The starting design is a 76-residue minibinder that lays its strands across the β-sheet of the alphaproteobacterial iron-sulfur cluster assembly protein CyaY.

Target: MHHSSLDQPPASRSSDPGTRKMTQPLDDSAFDAYAEATLQHLAERIEAALADADIDRQGPVMTITLEDDRQFVLNKHGPTHQLWLASPISGAGHYAWSGTSWLNTRGGGDLTAQLAQDLTAAVGHAVDLD

Starting design: SPSDNDMFRAFVVKTAKGTVINIVEIPPSERGKGDPKVKNFEITRAELERLIAKAKDVEEDEDGNAEITIPKELLQ

Predicted complex (target, then binder):
Amino acid sequence: MHHSSLDQPPASRSSDPGTRKMTQPLDDSAFDAYAEATLQHLAERIEAALADADIDRQGPVMTITLEDDRQFVLNKHGPTHQLWLASPISGAGHYAWSGTSWLNTRGGGDLTAQLAQDLTAAVGHAVDLD
Amino acid sequence: SPSDNDMFRAFVVKTAKGTVINIVEIPPSERGKGDPKVKNFEITRAELERLIAKAKDVEEDEDGNAEITIPKELLQ
């Protein structure tokens, strides 16, 4: 009378960190909610820190134009569930939701930190986006 | 062909290492309505394919949305 049917879930949960996963899908609705909240927060913080910056939205794209006419782009990329940053300072970066923050898919840290660093370099004084 | 009638809006970011262009498909009702305060322009699918041919790094999805990088050396 011994079972031998395996319990369906493998008992090993993330005990094998070397196994490569495909990008973990967020629900489309959850991605859009996190991304939109992030863009809204960043827009509010940038407007507070940089009175002369212009922020615009055209569909999934937010642009930040500095007083010196340099332009940043933050793009909600739905198919990958990522935020894509194009920065005149740091170039292109792709960020995925980690459960707590947007992390660069190739390493190198958090979106908010990168954008704050780039804006600080561009305007010559500290910019805090937290 | 129908895909040749697709239109896209390209958003341009110049960097020290080259130009990053984010490209999103736009519906027909949005053609001609790009914000003039933003560095953007409209392109066809044929023009998008030509930009991709210049690019070093390309991310493209099935809808034709893309991010491309044109190195500084290729802008000459």
């Amino acid at each position: 009378m011994h079972h031998s049917s395996l319990d369906q879930p493998p008992a090993s949960r993330s005990s094998d960190p070397g196994t490569r996963k495909m990008t973990q899908p967020l629900d489309d609705s959850a991605f859009d909610a996190y991304a939109e909240a992030t863009l809204q927060h960043l827009a509010e913080r940038i407007e507070a820190a940089l009175a002369d910056a212009d922020i615009d939205r055209q569909g999934p794209v937010m642009t930040i134009t500095l007083e010196d006419d340099r332009q940043f782009v933050l793009n909600k990329h739905g198919p990958t569930h990522q935020l894509w940053l194009a920065s005149p300072i740091s170039g292109a970066g792709h960020y995925a939701w980690s459960g707590t923050s947007w992390l660069n898919t190739r390493g190198g840290g958090d979106l908010t930190a990168q954008l704050a660093q780039d804006l600080t370099a561009a305007v010559g004084h500290a910019v805090d986006l937290d | 062909s129908p895909s040749d009638n697709d239109m896209f809006r390209a958003f341009v970011v110049k960097t020290a290492k080259g130009t990053v262009i984010n490209i999103v498909e736009i519906p027909p009702s949005e053609r001609g309505k790009g914000d003039p305060k933003v560095k953007n322009f409209e392109i066809t699918r044929a023009e998008l394919e030509r930009l991709i041919a210049k690019a070093k790094d390309v991310e493209e999805d099935e809808d034709g949305n893309a991010e491309i990088t044109i190195p500084k050396e290729l802008l000459q």

All structures and binding outcomes here are predicted rather than measured. Binder F11, V13 and V20 cover a largely nonpolar surface that includes target V61, V73, A86 and P88. The backbones of binder V12 and K39 hydrogen-bond to target Q71, while binder E59 and E67 meet target W84 and H94. Each variant is made from and compared with the reference, the best design so far.

## F11L and K14M

Binder F11 rests on target Q58, V61 and T63, while K14 grazes target P88. The pair is computed to be strongly unfavorable. No reliable pose emerges; leucine may be too small to replace the ring, but the edits cannot be separated.

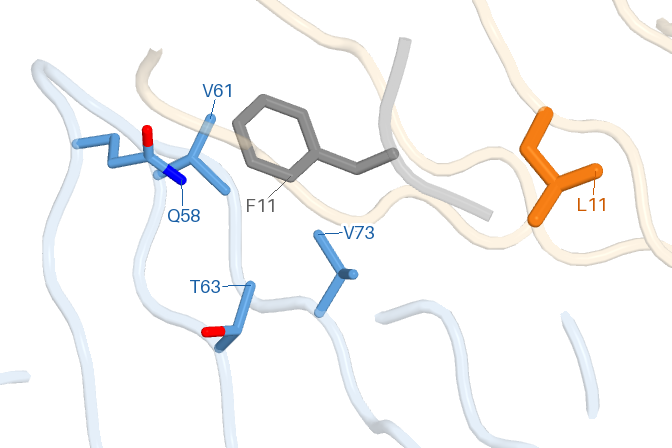
F11L overlaid on the reference pose, with the old side chain gray, the new one orange and target Q58, V61, T63 and V73 blue. Dashes in these pictures mark polar contacts in a single prediction; only those that persist from model to model count as bonds in the text.

## D35L and E67D

Binder D35 sits against the like-charged target D56; E67 contacts target W84 and hydrogen-bonds to H94. These edits are predicted to weaken binding greatly. The binder cannot be placed with confidence, possibly because the shorter aspartate falls short of target H94.

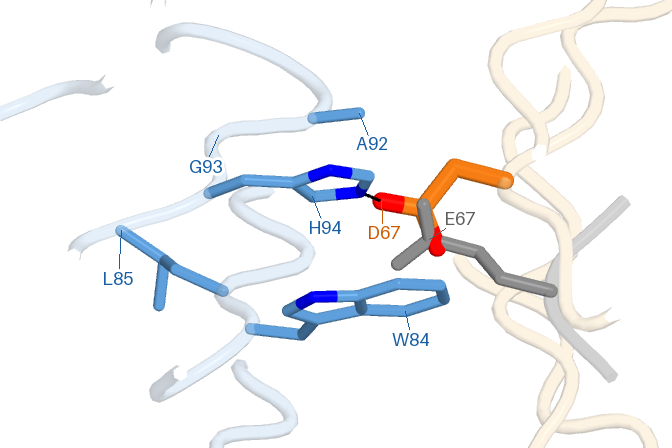
E67D beside target W84 and H94.

## V20M and K39F

Binder V20 touches target A86 and A92, and K39 forms a salt bridge with target D69 while lying along Q71. Predicted binding weakens sharply. M20 adds target G91, but F39 keeps only the backbone bond to target Q71, and binder V12 loses its own. The bulkier residues may displace the first strand.

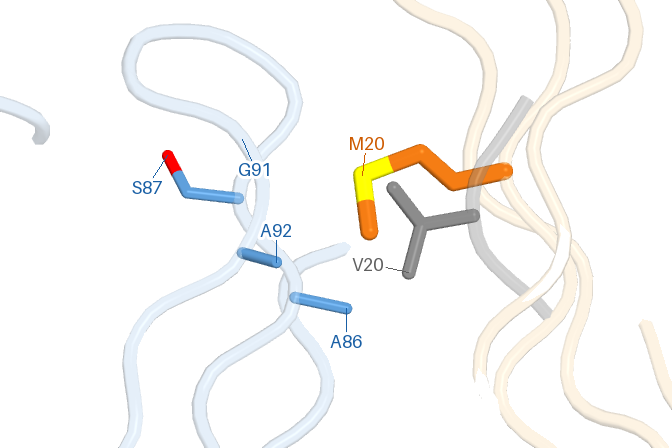
V20M near target A86, G91 and A92.

## D61K and E67Y

Binder D61 hydrogen-bonds to target H77 and touches P79; E67 lies against target W84 and H94. The combination is computed to be unfavorable. Y67 bonds to the backbone of target L85 and A86, but K61 has no lasting partner, a loss that may outweigh the new contacts.

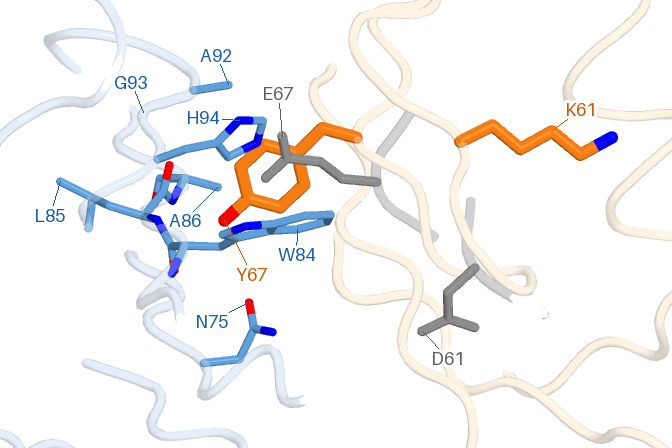
E67Y and D61K, with target W84, L85, A86 and H94.

## F11Y and D35L

This variant adds a hydroxyl to the binder ring over target V61 and T63 and removes the charge beside target D56. It is predicted to weaken binding severely and yields no dependable pose. Burying a hydroxyl could be costly, although D35L, now present in two such variants, is also suspect.

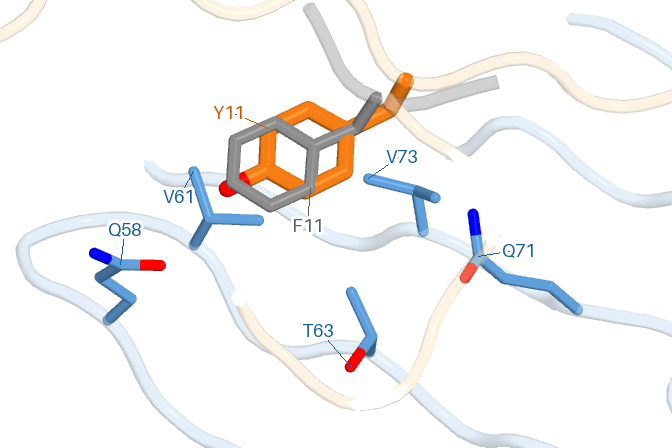
F11Y among target Q58, V61, T63 and V73.

## I21L and K39E

Binder I21 makes no persistent target contact, whereas K39 pairs with target D69. Together the edits are computed to be unfavorable. L21 stays out of the interface, and E39 retains only its backbone bond to target Q71. Either the lost lysine contacts or altered packing within the binder could contribute.

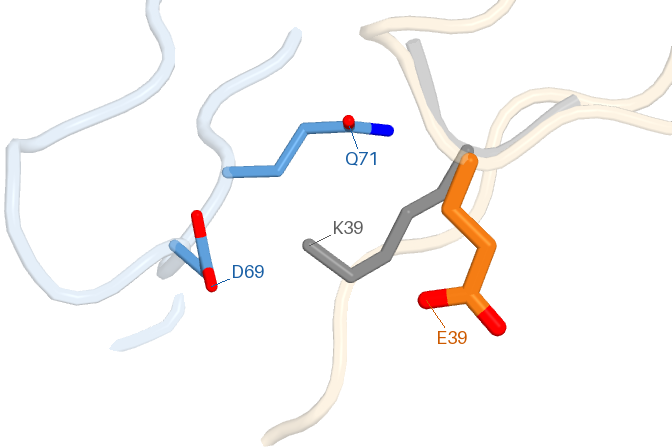
K39E with target D69 and Q71.

## F11W and D35H

Binder F11 covers target Q58, V61 and T63, and D35 abuts target D56. Predicted binding is essentially unchanged, so the reference stays. W11 trades target T63 for V73, and H35 hydrogen-bonds to target D56, but binder K39 loses its salt bridge. Gains and losses may cancel.

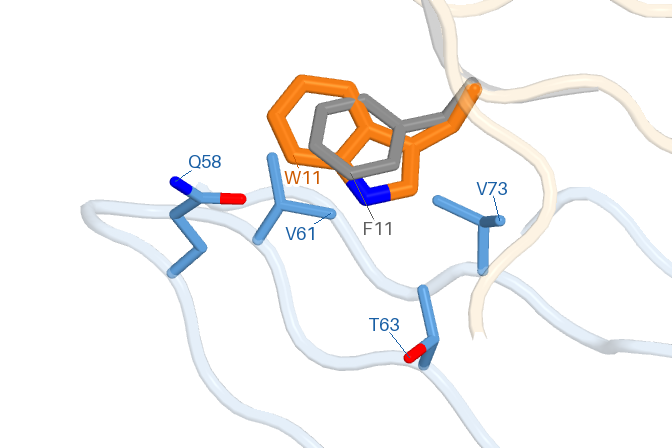
F11W over target Q58, V61, T63 and V73.

## V20Q and E67L

Binder V20 meets target A86 and A92, while E67 engages target W84 and H94. The computed effect is highly unfavorable. Q20 touches only target G91, and L67 only target A92. The variant seemingly puts a polar group on a nonpolar patch and removes one where it is useful.

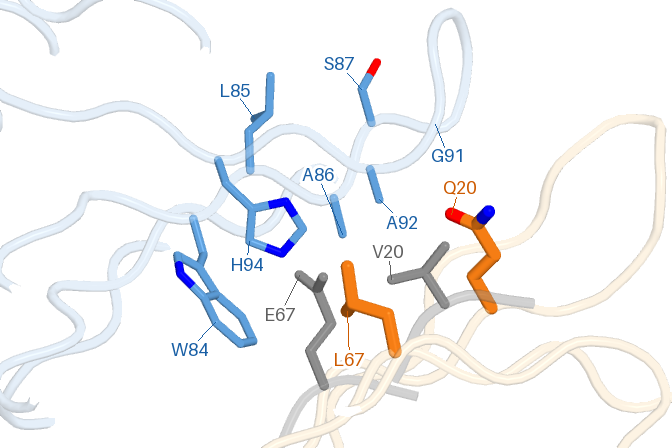
E67L and V20Q around target W84, G91, A92 and H94.

## F11W and E67Q

Binder F11 lies on target Q58, V61 and T63, and E67 hydrogen-bonds to target H94. This pair is predicted to strengthen binding, and both edits enter the new reference. W11 spans target V61, T63 and V73. Q67 keeps the contacts with target W84 and H94, adds A92 and bonds to the L85 backbone, plausibly because its amide can donate a hydrogen bond. Neither edit is tested alone.

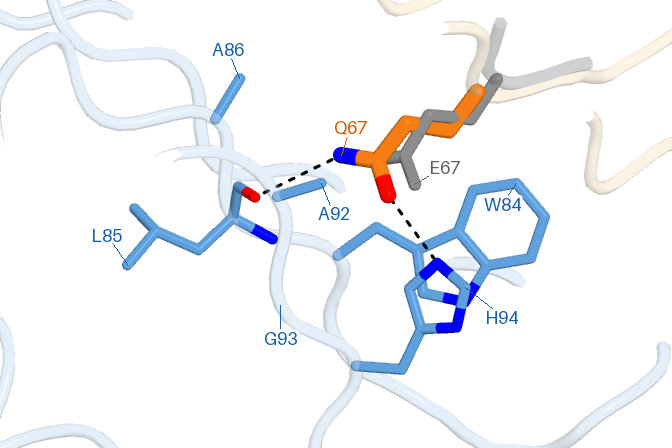
E67Q beside target W84, L85, A92 and H94.

## A16V and V38L

In the binder's loops, A16 brushes target P88 and V38 rests on target T63. Enlarging both is computed to be very unfavorable. V16 remains peripheral, while L38 shifts to target D56 and Q58 and bonds through its backbone to Q71. Binder V12 and V13 lose target Q71, suggesting that the loop crowds the first strand.

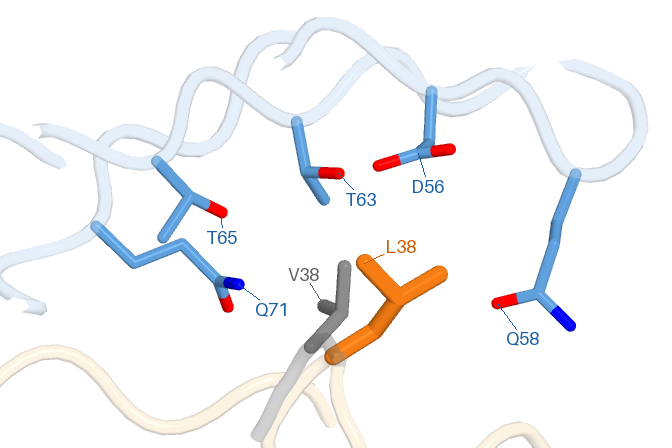
V38L near target D56, Q58, T63 and Q71.

## E30K and V38T

Binder E30 only skims target Q58, and V38 contacts target T63. The variant is predicted to weaken binding. K30 finds no stable partner, and T38 exchanges target T63 for a backbone bond to Q71, which binder V12 and V13 again lose. Threonine matches valine in size, so polarity may matter here.

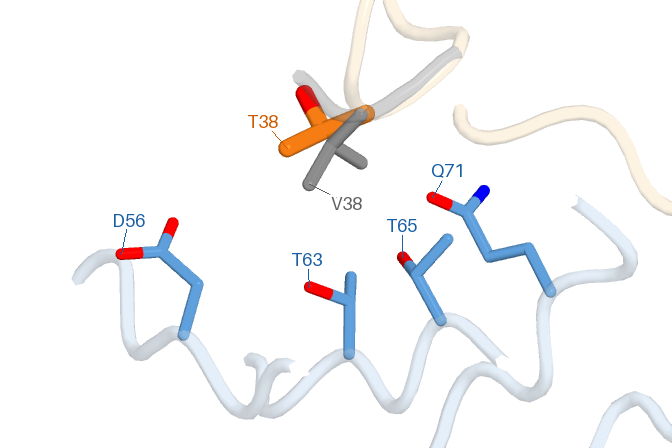
V38T with target T63 and Q71.

## R9H and V13S

Binder R9 has marginal contact with target Q58, but V13 nestles among target Q71, V73, A86, S87 and P88. Binding is predicted to be much weaker, with no trustworthy pose. Placing a small polar serine in that central site is the likelier cause.

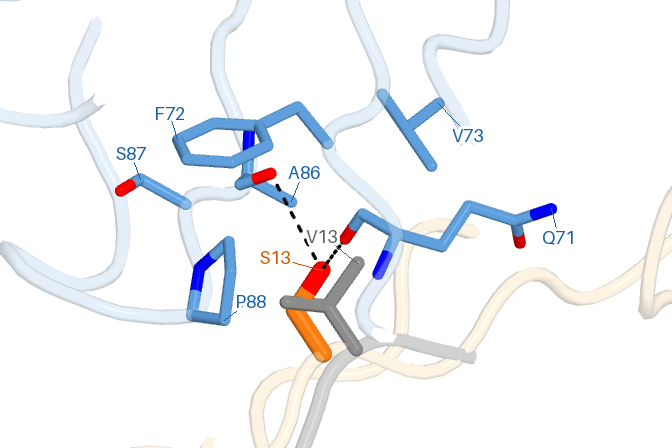
V13S among target V73, A86, S87 and P88.

## K39Y and A66G

Binder K39 bonds to target D69 and Q71, and A66 lightly meets target W84. The edits are computed to be markedly unfavorable. Y39 leans on target Q71 without those bonds, and binder V12 loses its backbone bond too. G66 remains marginal, though glycine could loosen its strand.

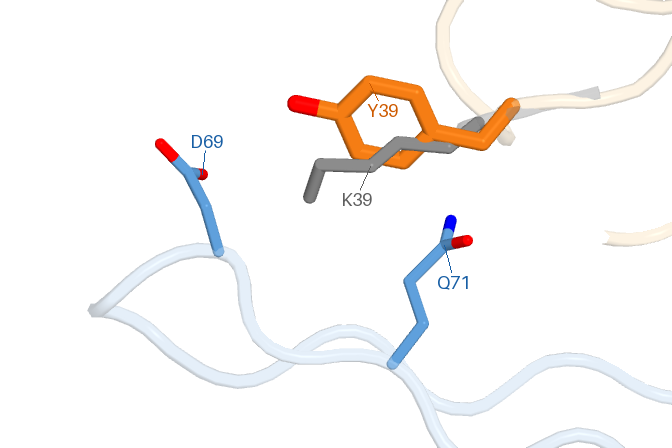
K39Y beside target D69 and Q71.

## V20L and E59D

Binder V20 covers target A86, G91 and A92, and E59 lies against target W84 and H94. These conservative edits are predicted to weaken binding. Both residues keep their partners and only binder V13 loses target Q71, so the contacts explain little.

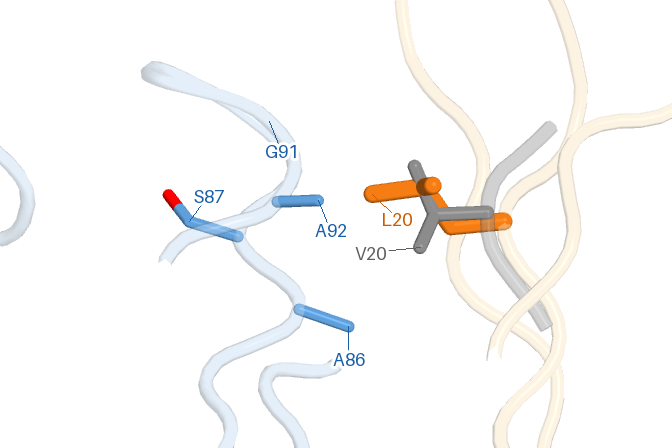
V20L over target A86, G91 and A92.

## T15N and V38W

Binder T15 touches target P88, and V38 target T63. The result is computed to be strongly unfavorable. N15 keeps its partner, while W38 moves to target D56 and Q58 as leucine does. Binder V12 and V13 lose target Q71, again consistent with crowding.

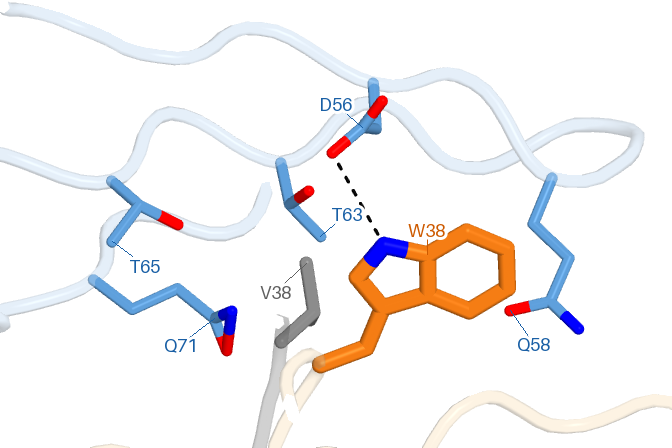
V38W near target D56, Q58, T63 and Q71.

## V12P and K39E

Binder V12 and K39 both bond through their backbones to target Q71, and K39 also pairs with target D69. The variant is computed to be favorable and becomes the reference. P12 and E39 preserve both backbone bonds, although the salt bridge disappears. The contacts do not clearly explain the gain. Proline may hold the backbone in a suitable shape, but K39E, unfavorable in its earlier pairing, may also act differently here.

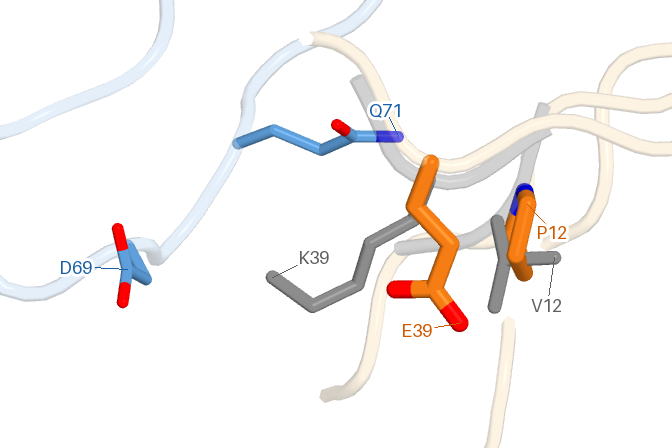
K39E and V12P with target D69 and Q71.

## Final design and target preferences

The best design carries F11W, V12P, K39E and E67Q. It has a confidently modelled interface and is predicted to bind much more strongly than the starting design.

Final design: SPSDNDMFRAWPVKTAKGTVINIVEIPPSERGKGDPKVENFEITRAELERLIAKAKDVEEDEDGNAQITIPKELLQ

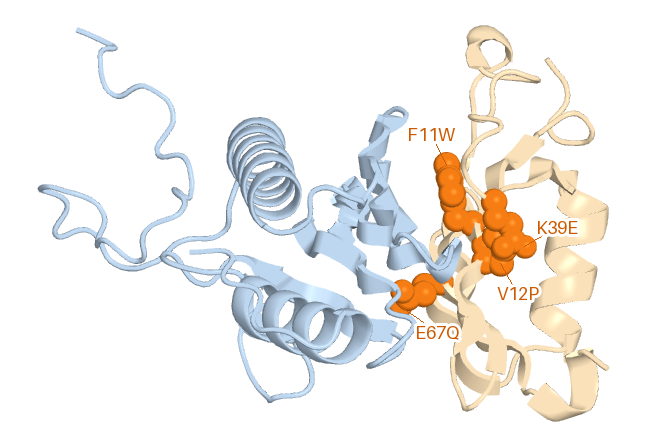
The final complex, with the target pale blue, the binder pale orange and the side chains that differ from the start as orange spheres.

The predictions favor a nonpolar center on the binder: tryptophan or phenylalanine at 11 over target V61 and T63, valine at 13 between target V73 and P88, and compact valines at 20 and 38. Backbone bonds from binder 12 and 39 to target Q71 accompany both improvements, whereas the salt bridge to target D69 is dispensable alongside P12. Near target W84 and H94, the models favor glutamine at binder 67 and retain glutamate at 59, with aspartate at 61 bonding to target H77.

Because all edits come in pairs, the choices to avoid are inferences. On the binder, they include leucine or tyrosine at 11, serine at 13, larger or polar residues at 20 and 38, leucine at 35, aromatic residues at 39, and aspartate or leucine at 67.